The site on this bacterial four helix bundle protein posed a problem of mixed chemistry. Tyrosine, methionine and leucine lay along its helices among lysines and arginines, so a binder had to cover a greasy surface while accommodating long, positively charged side chains.

Target sequence: MAEAAYEKLKFYQDICEIRRLIYRITERFAKTHLRLVSQMRDAARSAKQNIREGYKKGTVGEFSHSIRISLGSLEELSGDVEDCLEDGLISKDEFTQLSNLFKSADYMSRRYLESLYKMERAGTWKTPGSRNKKQPPVTFSRPERKQATSSNIR

Starting minibinder, 70 residues: QVDLDFEGVDFDLLDLVQIIYEGIEDLDELKEVVKKRFGLSDEEAKYYSKTAKDVQIQILIEIAEEFGNQ

Predicted complex (target, then binder):
């Protein structure tokens, strides 16, 4: 069984671990927090599923867009996790573990998006040891307008 | 696959190292400029310079696996 390349992405693995931790941690929350638990689990699931679904759409622009949507779900979840710590629902160790994963996923995904942006502007693919791989981007569709040019380093 | 350890890292500092010194290939040279620029200990400068390069390598591998042809 072949594993899709996106499953090997560092930030995707971080998101998968975040989702696993959220489900495990929220299992012990009292029923008075049912809406919060549902919200946190939905955000974690959304972050993961957006990567998977965006990848399967087949273009760099669609994948880049989906990564950014996934980051929005992680940002929402990160706020909930901060509130959980403040409200005493999770331990400091649990908060630190999740925060490290949030920061890792955010950092690595932004570096990945920058590389996609550079690749698309240059119109080239660069792989280690690649000589002249200017194959037609049959798996690339032309990006719609500037969807893949969202380098927001300003 | 690169072994990335971000425990205790200052991601803002790491980002600055990435942006400012992207063009430095030599790890010893990178370590020295980072140490001087940010007033780091030798151990910290070694960590940030190596980690910045390891991130670059990891991203190149990931791009190659997603879009490269063999």
């Amino acid at each position: 069984m072949a594993e899709a390349a996106y499953e090997k992405l560092k930030f995707y693995q971080d998101i998968c671990e975040i989702r696993r931790l959220i489900y495990r941690i929220t299992e012990r929350f009292a029923k008075t927090h049912l809406r919060l638990v549902s919200q946190m689990r939905d955000a974690a699931r959304s972050a993961k599923q957006n990567i998977r679904e965006g990848y399967k759409k087949g273009t760099v622009g669609e994948f880049s867009h989906s990564i950014r949507i996934s980051l929005g779900s992680l940002e929402e979840l990160s706020g909930d996790v901060e509130d959980c710590l403040e409200d005493g629902l999770i331990s400091k160790d649990e908060f630190t573990q999740l925060s490290n994963l949030f920061k890792s996923a955010d950092y690595m995904s932004r570096r990945y998006l920058e590389s996609l942006y550079k690749m698309e502007r240059a119109g080239t693919w660069k792989t280690p040891g690649s000589r002249n791989k200017k194959q037609p981007p049959v798996t690339f569709s032309r990006p719609e307008r500037k969807q893949a040019t969202s380098s927001n380093i300003r | 696959q690169v072994d990335l350890d971000f425990e205790g890292v200052d991601f803002d500092l790491l980002d600055l190292v990435q942006i400012i010194y992207e063009g430095i290939e030599d790890l010893d040279e990178l370590k020295e400029v980072v140490k001087k620029r940010f007033g780091l200990s030798d151990e910290e400068a070694k960590y940030y310079s190596k980690t910045a390069k390891d991130v670059q390598i990891q991203i190149l591998i990931e791009i190659a696996e997603e879009f490269g042809n063999q």

All structures and changes in binding described here were computed, and none was measured. Target residues are labelled as such, and all others belong to the binder.

At the start, the binder's first helix lay against target K103, Y107, R111 and K118, with L4 and F6 reaching from the preceding loop to target M108. Its third helix ran along target M108, Y112, L116 and M119.

## Mutant 1

Predicted affinity after F6Y, F11L and E62Q stood far below that of the starting design. F6 had rested on target S104 and M108, F11 on target K103 and Y107, and E62 had hydrogen bonded to the backbone of target K10. The mutant could not be placed reliably, so the costs of an added hydroxyl, a lost ring and a lost charge remained unresolved.

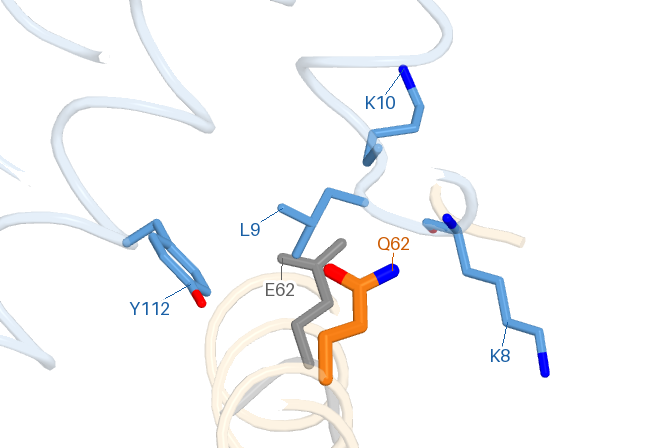
E62Q overlaid on the earlier pose near target K8, L9, K10 and Y112, with the old side chain gray, the new one orange and target residues blue. Only one of the repeated predictions is pictured each time, with dashes for its possible hydrogen bonds; a bond that most other predictions lack is treated as absent in the text.

## Mutant 2

The computed effect of F11Q, Q18W and F67Y on the starting design was strongly unfavorable for binding. No trustworthy pose emerged. The mutations removed a ring beside target Y107, replaced the glutamine hydrogen bonded to that tyrosine, and added a hydroxyl where F67 had met target V60, L116, M119 and W125. Polar groups at greasy contacts may have contributed.

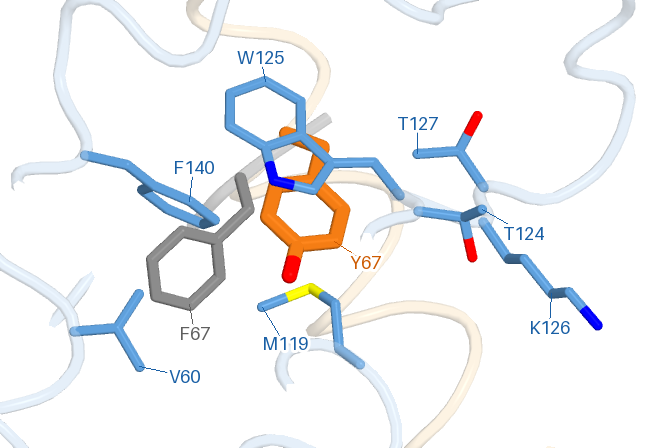
F67Y overlaid on the earlier pose near target V60, M119 and W125.

## Mutant 3

Q1N, Q18L and E66V were predicted to render the binder more potent at binding than the starting design. E66 had lain against target Y55, whereas valine lightly brushed a wider, largely nonpolar patch of target A5, L9, Y55, Y112 and F140, which plausibly suited an uncharged residue. L18 gave up the hydrogen bond to target Y107, but D15 gained one, and N1 only grazed the target. All three mutations were carried forward.

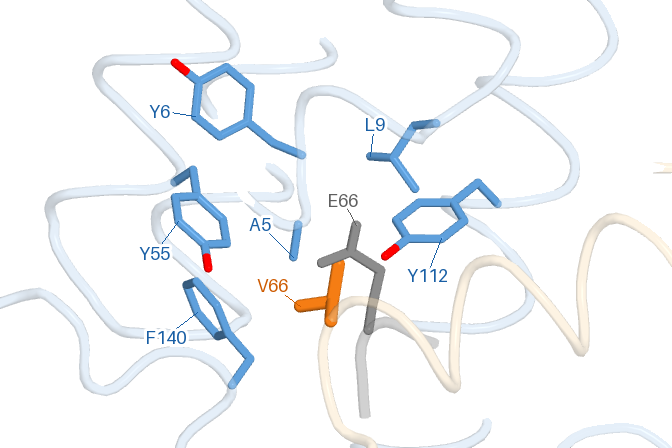
E66V beside target A5, L9, Y55, Y112 and F140.

## Mutant 4

With D15A and V55A, predicted affinity stayed roughly put, and the best design so far was retained. A15 still touched target Y107 but lost the hydrogen bond to it and the salt bridge to target R111, while A55 scarcely reached target Y107 and M108. The binder shifted, and Q56 found a hydrogen bond to target S115. Either the lost contacts were worth little or the new ones compensated.

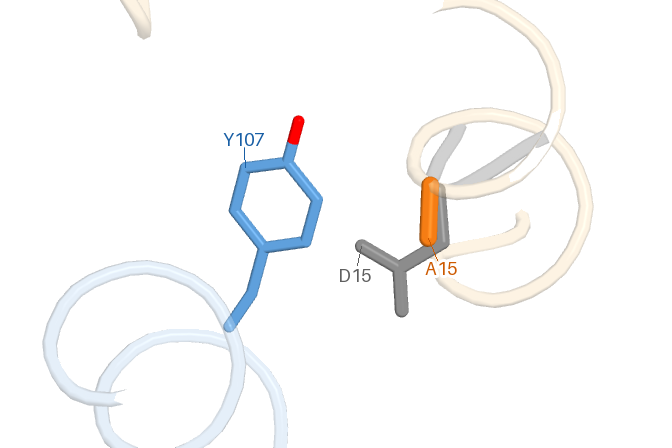
D15A near target Y107, with the old binder overlaid on the new pose.

## Mutant 5

Adding L60K, E62F and A64R to the best design so far made modelled binding weaker. Positions 60 and 64 had no stable target contact before or after. F62 still lay against target L9 and Y112, but its ring could not replace the glutamate's hydrogen bond to the backbone of target K10. As the binder moved, I59 left target M108 and I63 left target Y112, suggesting a poorly seated third helix.

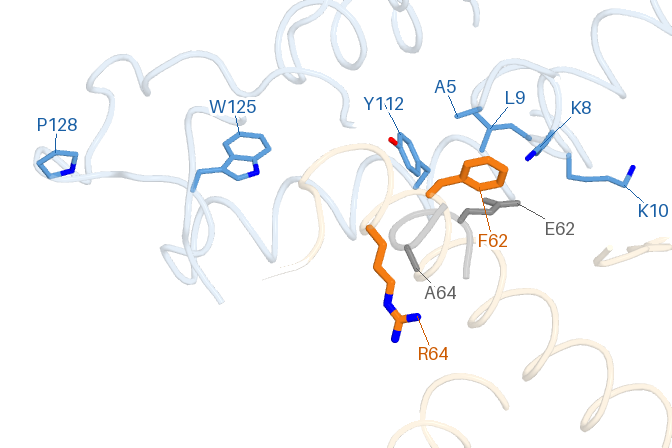
E62F and A64R with target L9, K10, Y112 and W125.

## Mutant 6

Introduced into the best design so far, E62P and E65F compromised predicted affinity. P62 lost the glutamate's contacts, and F65 exchanged a salt bridge with target K8 for glancing contact with target A5 and Y55. Proline lacks a backbone amide hydrogen and may have distorted the third helix. New hydrogen bonds from Q58 to the target backbone apparently did not compensate.

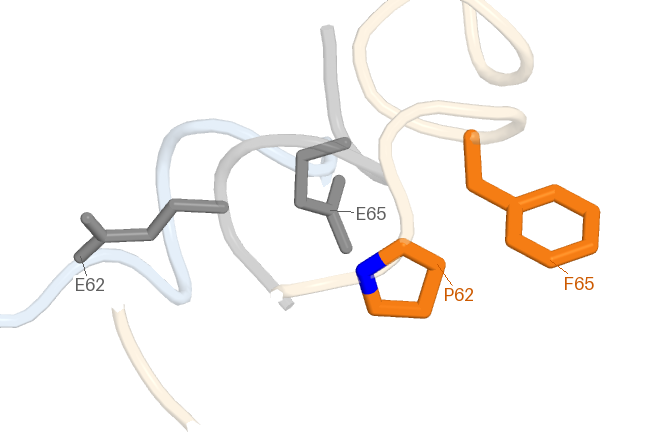
E62P and E65F, with the old binder overlaid on the new pose.

## Mutant 7

Computed affinity after L4Y, L18H and V66I stood above that of the best design so far. H18 packed against target Y107 and R111 and hydrogen bonded to the tyrosine, which leucine's side chain could not do. I66, one carbon larger than valine, settled onto target A5, L9 and Y55. These gains may have outweighed the loss of the contacts L4 had made with target K10 and M108. All three mutations were kept.

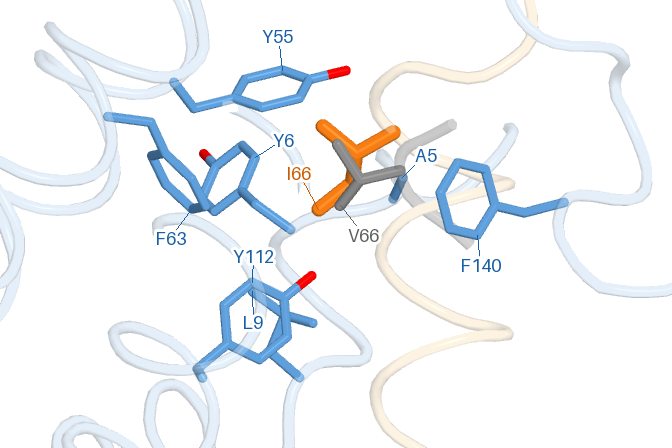
V66I among target A5, L9, Y55 and Y112.

## Mutant 8

The predicted effect of E7S, I66E and G68L was strongly unfavorable relative to the best design so far. The S7 backbone gained a hydrogen bond to target N100, and L68 skimmed target W125. E66 kept target Y55 but lost target A5 and L9. Returning a charge to that nonpolar patch was a likely cost, although replacing a flexible loop glycine could also have mattered.

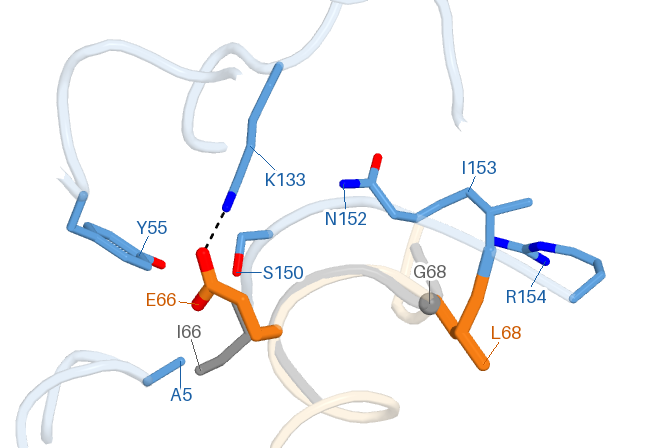
I66E and G68L with target residues including A5 and Y55, the old binder overlaid on the new pose.

## Mutant 9

E22Y and F67M were predicted to make the binder more potent at binding than the best design so far. E22 had formed a salt bridge with target K118 but sat near the like charge of target E114. Tyrosine packed against both and hydrogen bonded to target R111, presumably relieving the repulsion. M67 held target V60 but lost target F63, while a shift brought Y4 onto target K10 and M108. Both mutations went forward.

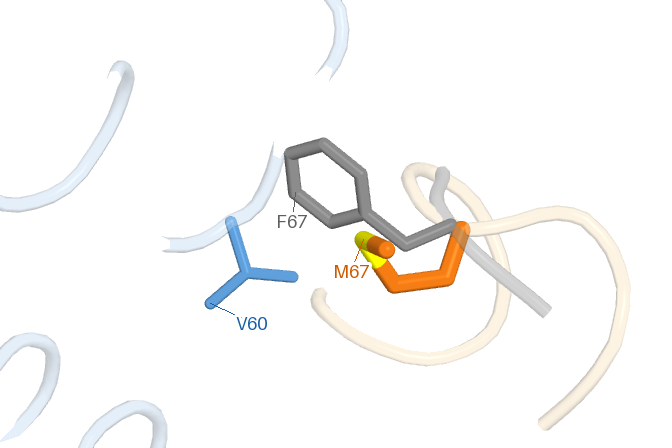
F67M beside target V60, with the old binder overlaid on the new pose.

## Mutant 10

With F6E, F38V and V55Y, expected affinity fell far below that of the best design so far, and no dependable complex was obtained. F6 and V55 had both touched target M108, where a charge or a much bulkier residue might fit badly. F38, on the second helix, had made no lasting target contact, so any harm there probably came through the binder's fold.

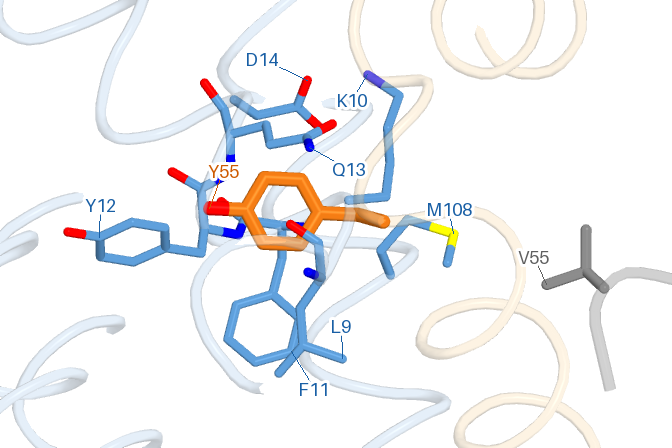
V55Y overlaid on the earlier pose near target K10, Y12 and M108.

## Mutant 11

Adding I19M, I59V and I63V to the best design so far weakened predicted binding. M19 lost contact with target R111, and the shorter V59 no longer reached target M108, although V63 kept the isoleucine's partners. In the shifted pose, H18 left target Y107 and hydrogen bonded to target R111 and E114. Thinner packing at the center of the interface was one plausible cause.

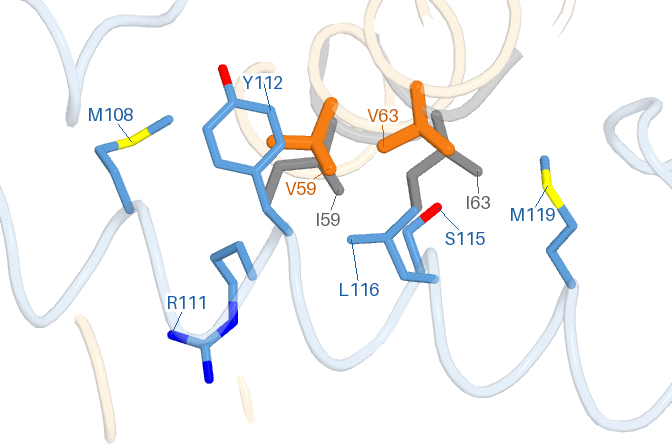
I59V and I63V along target M108, Y112, L116 and M119, with the old binder overlaid on the new pose.

## Mutant 12

Introduced together, L16E, I63L and I66Y severely compromised the modelled affinity of the best design so far. I63 had packed against target Y112, S115, L116 and M119, and I66 against target A5 and L9. The mutant adopted a different pose in which none of the new residues steadily touched the target. Altered side chain shape may have spoiled the fit, or the charge at position 16 may have disturbed the fold.

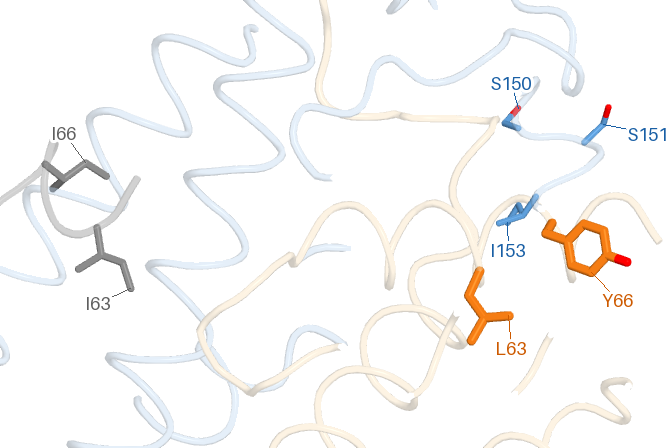
I63L and I66Y with target S150, S151 and I153, the old binder overlaid on the new pose.

## Mutant 13

Predicted affinity after D12Q, L14Y and M67W stood far below that of the best design so far. D12 had lacked a regular target partner, whereas L14 had rested on target Y107 and M67 on target V60. Larger rings might have crowded both places, but without a credible pose this remained conjecture.

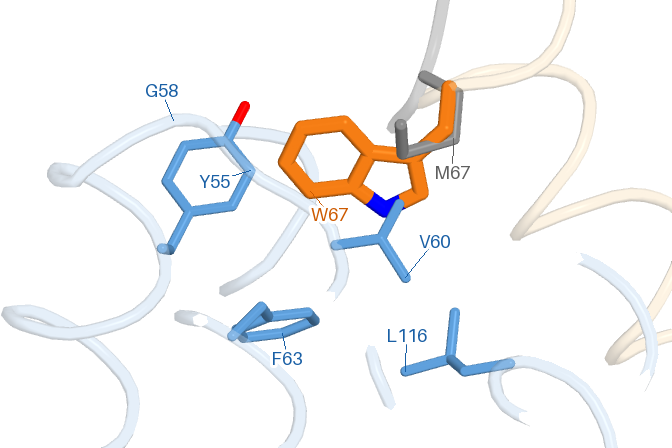
M67W overlaid on the earlier pose near target Y55, V60, F63 and L116.

## Mutant 14

The computed effect of D12S, L16F and I19V on the best design so far was highly unfavorable for binding. Only I19 had consistently touched the target, at its R111, and valine lost that contact. The binder also shifted, parting Y22 from target R111 and D15 from target Y107. Changed packing within the binder may have displaced its first helix.

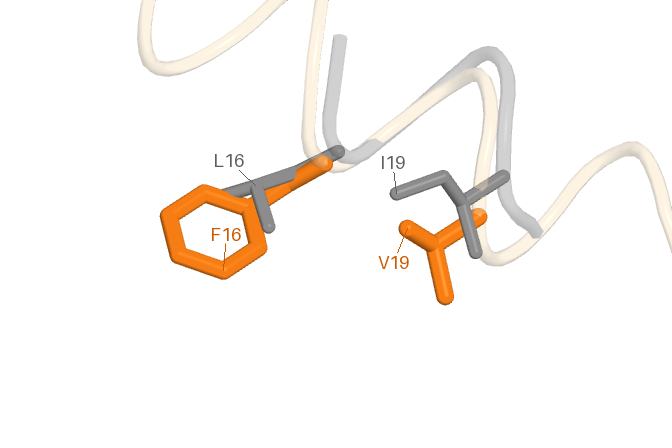
L16F and I19V, with the old binder overlaid on the new pose.

## Mutant 15

Y22F, R37L and M67L were predicted to leave the binder far less potent at binding than the best design so far. Y22F removed the hydroxyl from a residue that had hydrogen bonded to target R111, and M67L put a branched side chain where methionine had met target V60. R37 had lain outside the interface. The mutant's placement was uncertain, and the old contacts did not explain so large a loss.

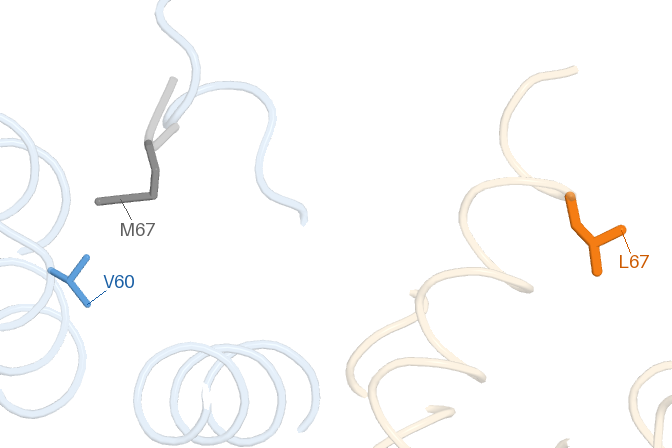
M67L overlaid on the earlier pose beside target V60.

## Mutant 16

With F6Y, V55G and E62Q, predicted affinity dropped sharply from that of the best design so far, leaving no reliable pose. F6 had touched target M108, and E62 target L9. Glycine removed the side chain lying on target Y107 and M108 and may have loosened the third helix. F6Y and E62Q had also appeared together in mutant 1, which cast suspicion on the pair without separating them.

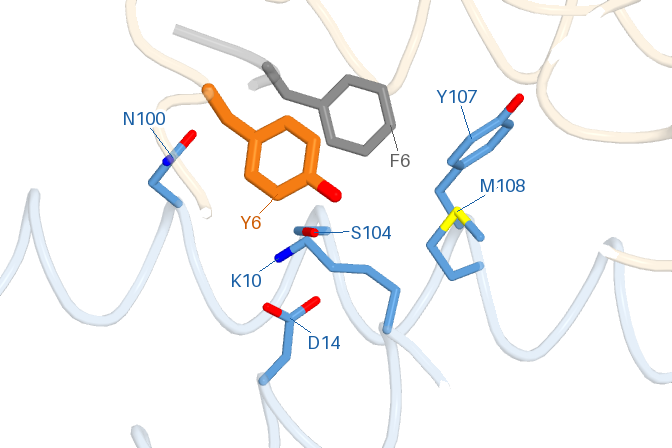
F6Y overlaid on the earlier pose near target S104, Y107 and M108.

## Mutant 17

Adding D15V, H18E and E62M to the best design so far made computed binding much weaker, with no convincing pose. D15 and H18 had both engaged target Y107 and R111, while E62 had leaned on target L9. Since mutant 4 had tolerated losing the D15 salt bridge, the missing histidine, the change at position 62 or valine's modest helix propensity seemed likelier explanations.

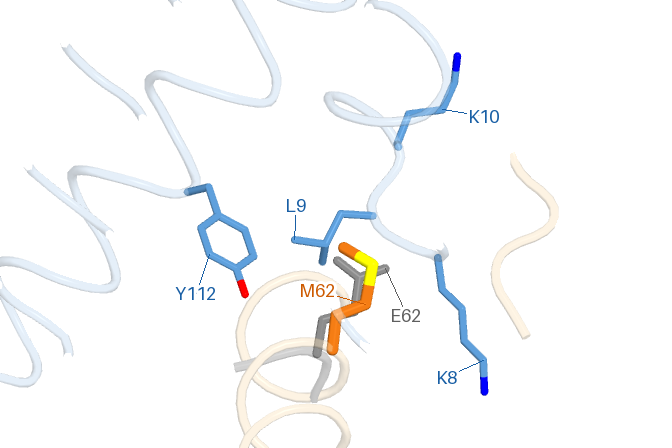
E62M overlaid on the earlier pose near target K8, L9, K10 and Y112.

## Mutant 18

Introduced into the best design so far, F11W and M67F improved predicted affinity, and both were kept. W11 laid a broader ring on the same partners, target K103, S104 and Y107. F67 reached target T59, F63 and L116 as well as target V60, suggesting that mutant 9 may have gained despite its methionine, though neither mutation was tested alone. Y22 moved its hydrogen bond from target R111 to target E114.

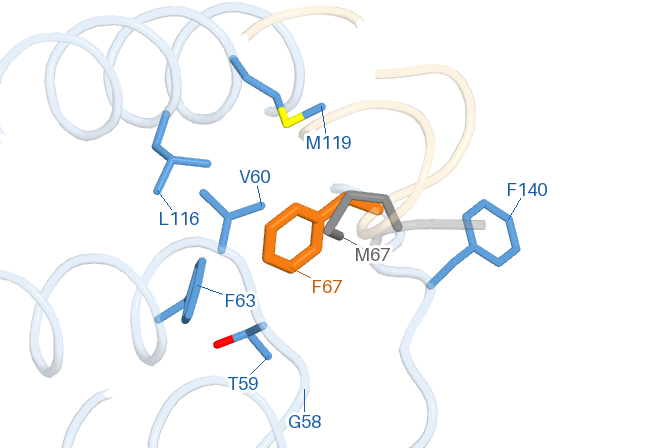
M67F among target T59, V60, F63 and L116.

## What the predictions favored

Mutant 18 was the best design overall, with predicted binding far better than at the start. It carried Q1N, L4Y, F11W, Q18H, E22Y and E66I.

Final sequence: NVDYDFEGVDWDLLDLVHIIYYGIEDLDELKEVVKKRFGLSDEEAKYYSKTAKDVQIQILIEIAEIFGNQ

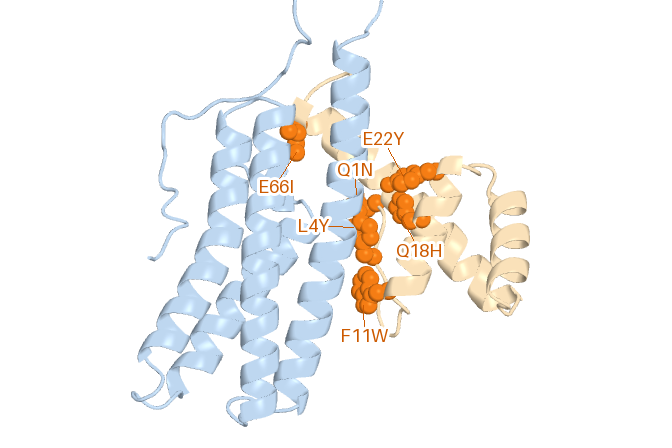
The final complex, with the target pale blue, the binder pale orange and side chains that differ from the start as orange spheres.

Because mutations always came in groups, preferences at single positions were inferences. The predictions favored a nonpolar ridge on the third helix, with isoleucine at 59 and 63 along target M108, Y112 and L116, isoleucine at 66 against target A5, L9 and Y55, and phenylalanine at 67 beside target V60 and F63. Elsewhere they favored rings: F6 on target M108, a large aromatic at 11 beside target Y107, and rings able to hydrogen bond at 18 and 22, facing target Y107, R111 and E114.

Alanine was tolerated at 15 and 55, but every mutant that replaced F6 or E62 fared worse. The predictions also argued against glutamate at 66, glycine or tyrosine at 55, smaller residues at 11 or 59, and changes to L16 and I19, which may have supported the interface from behind.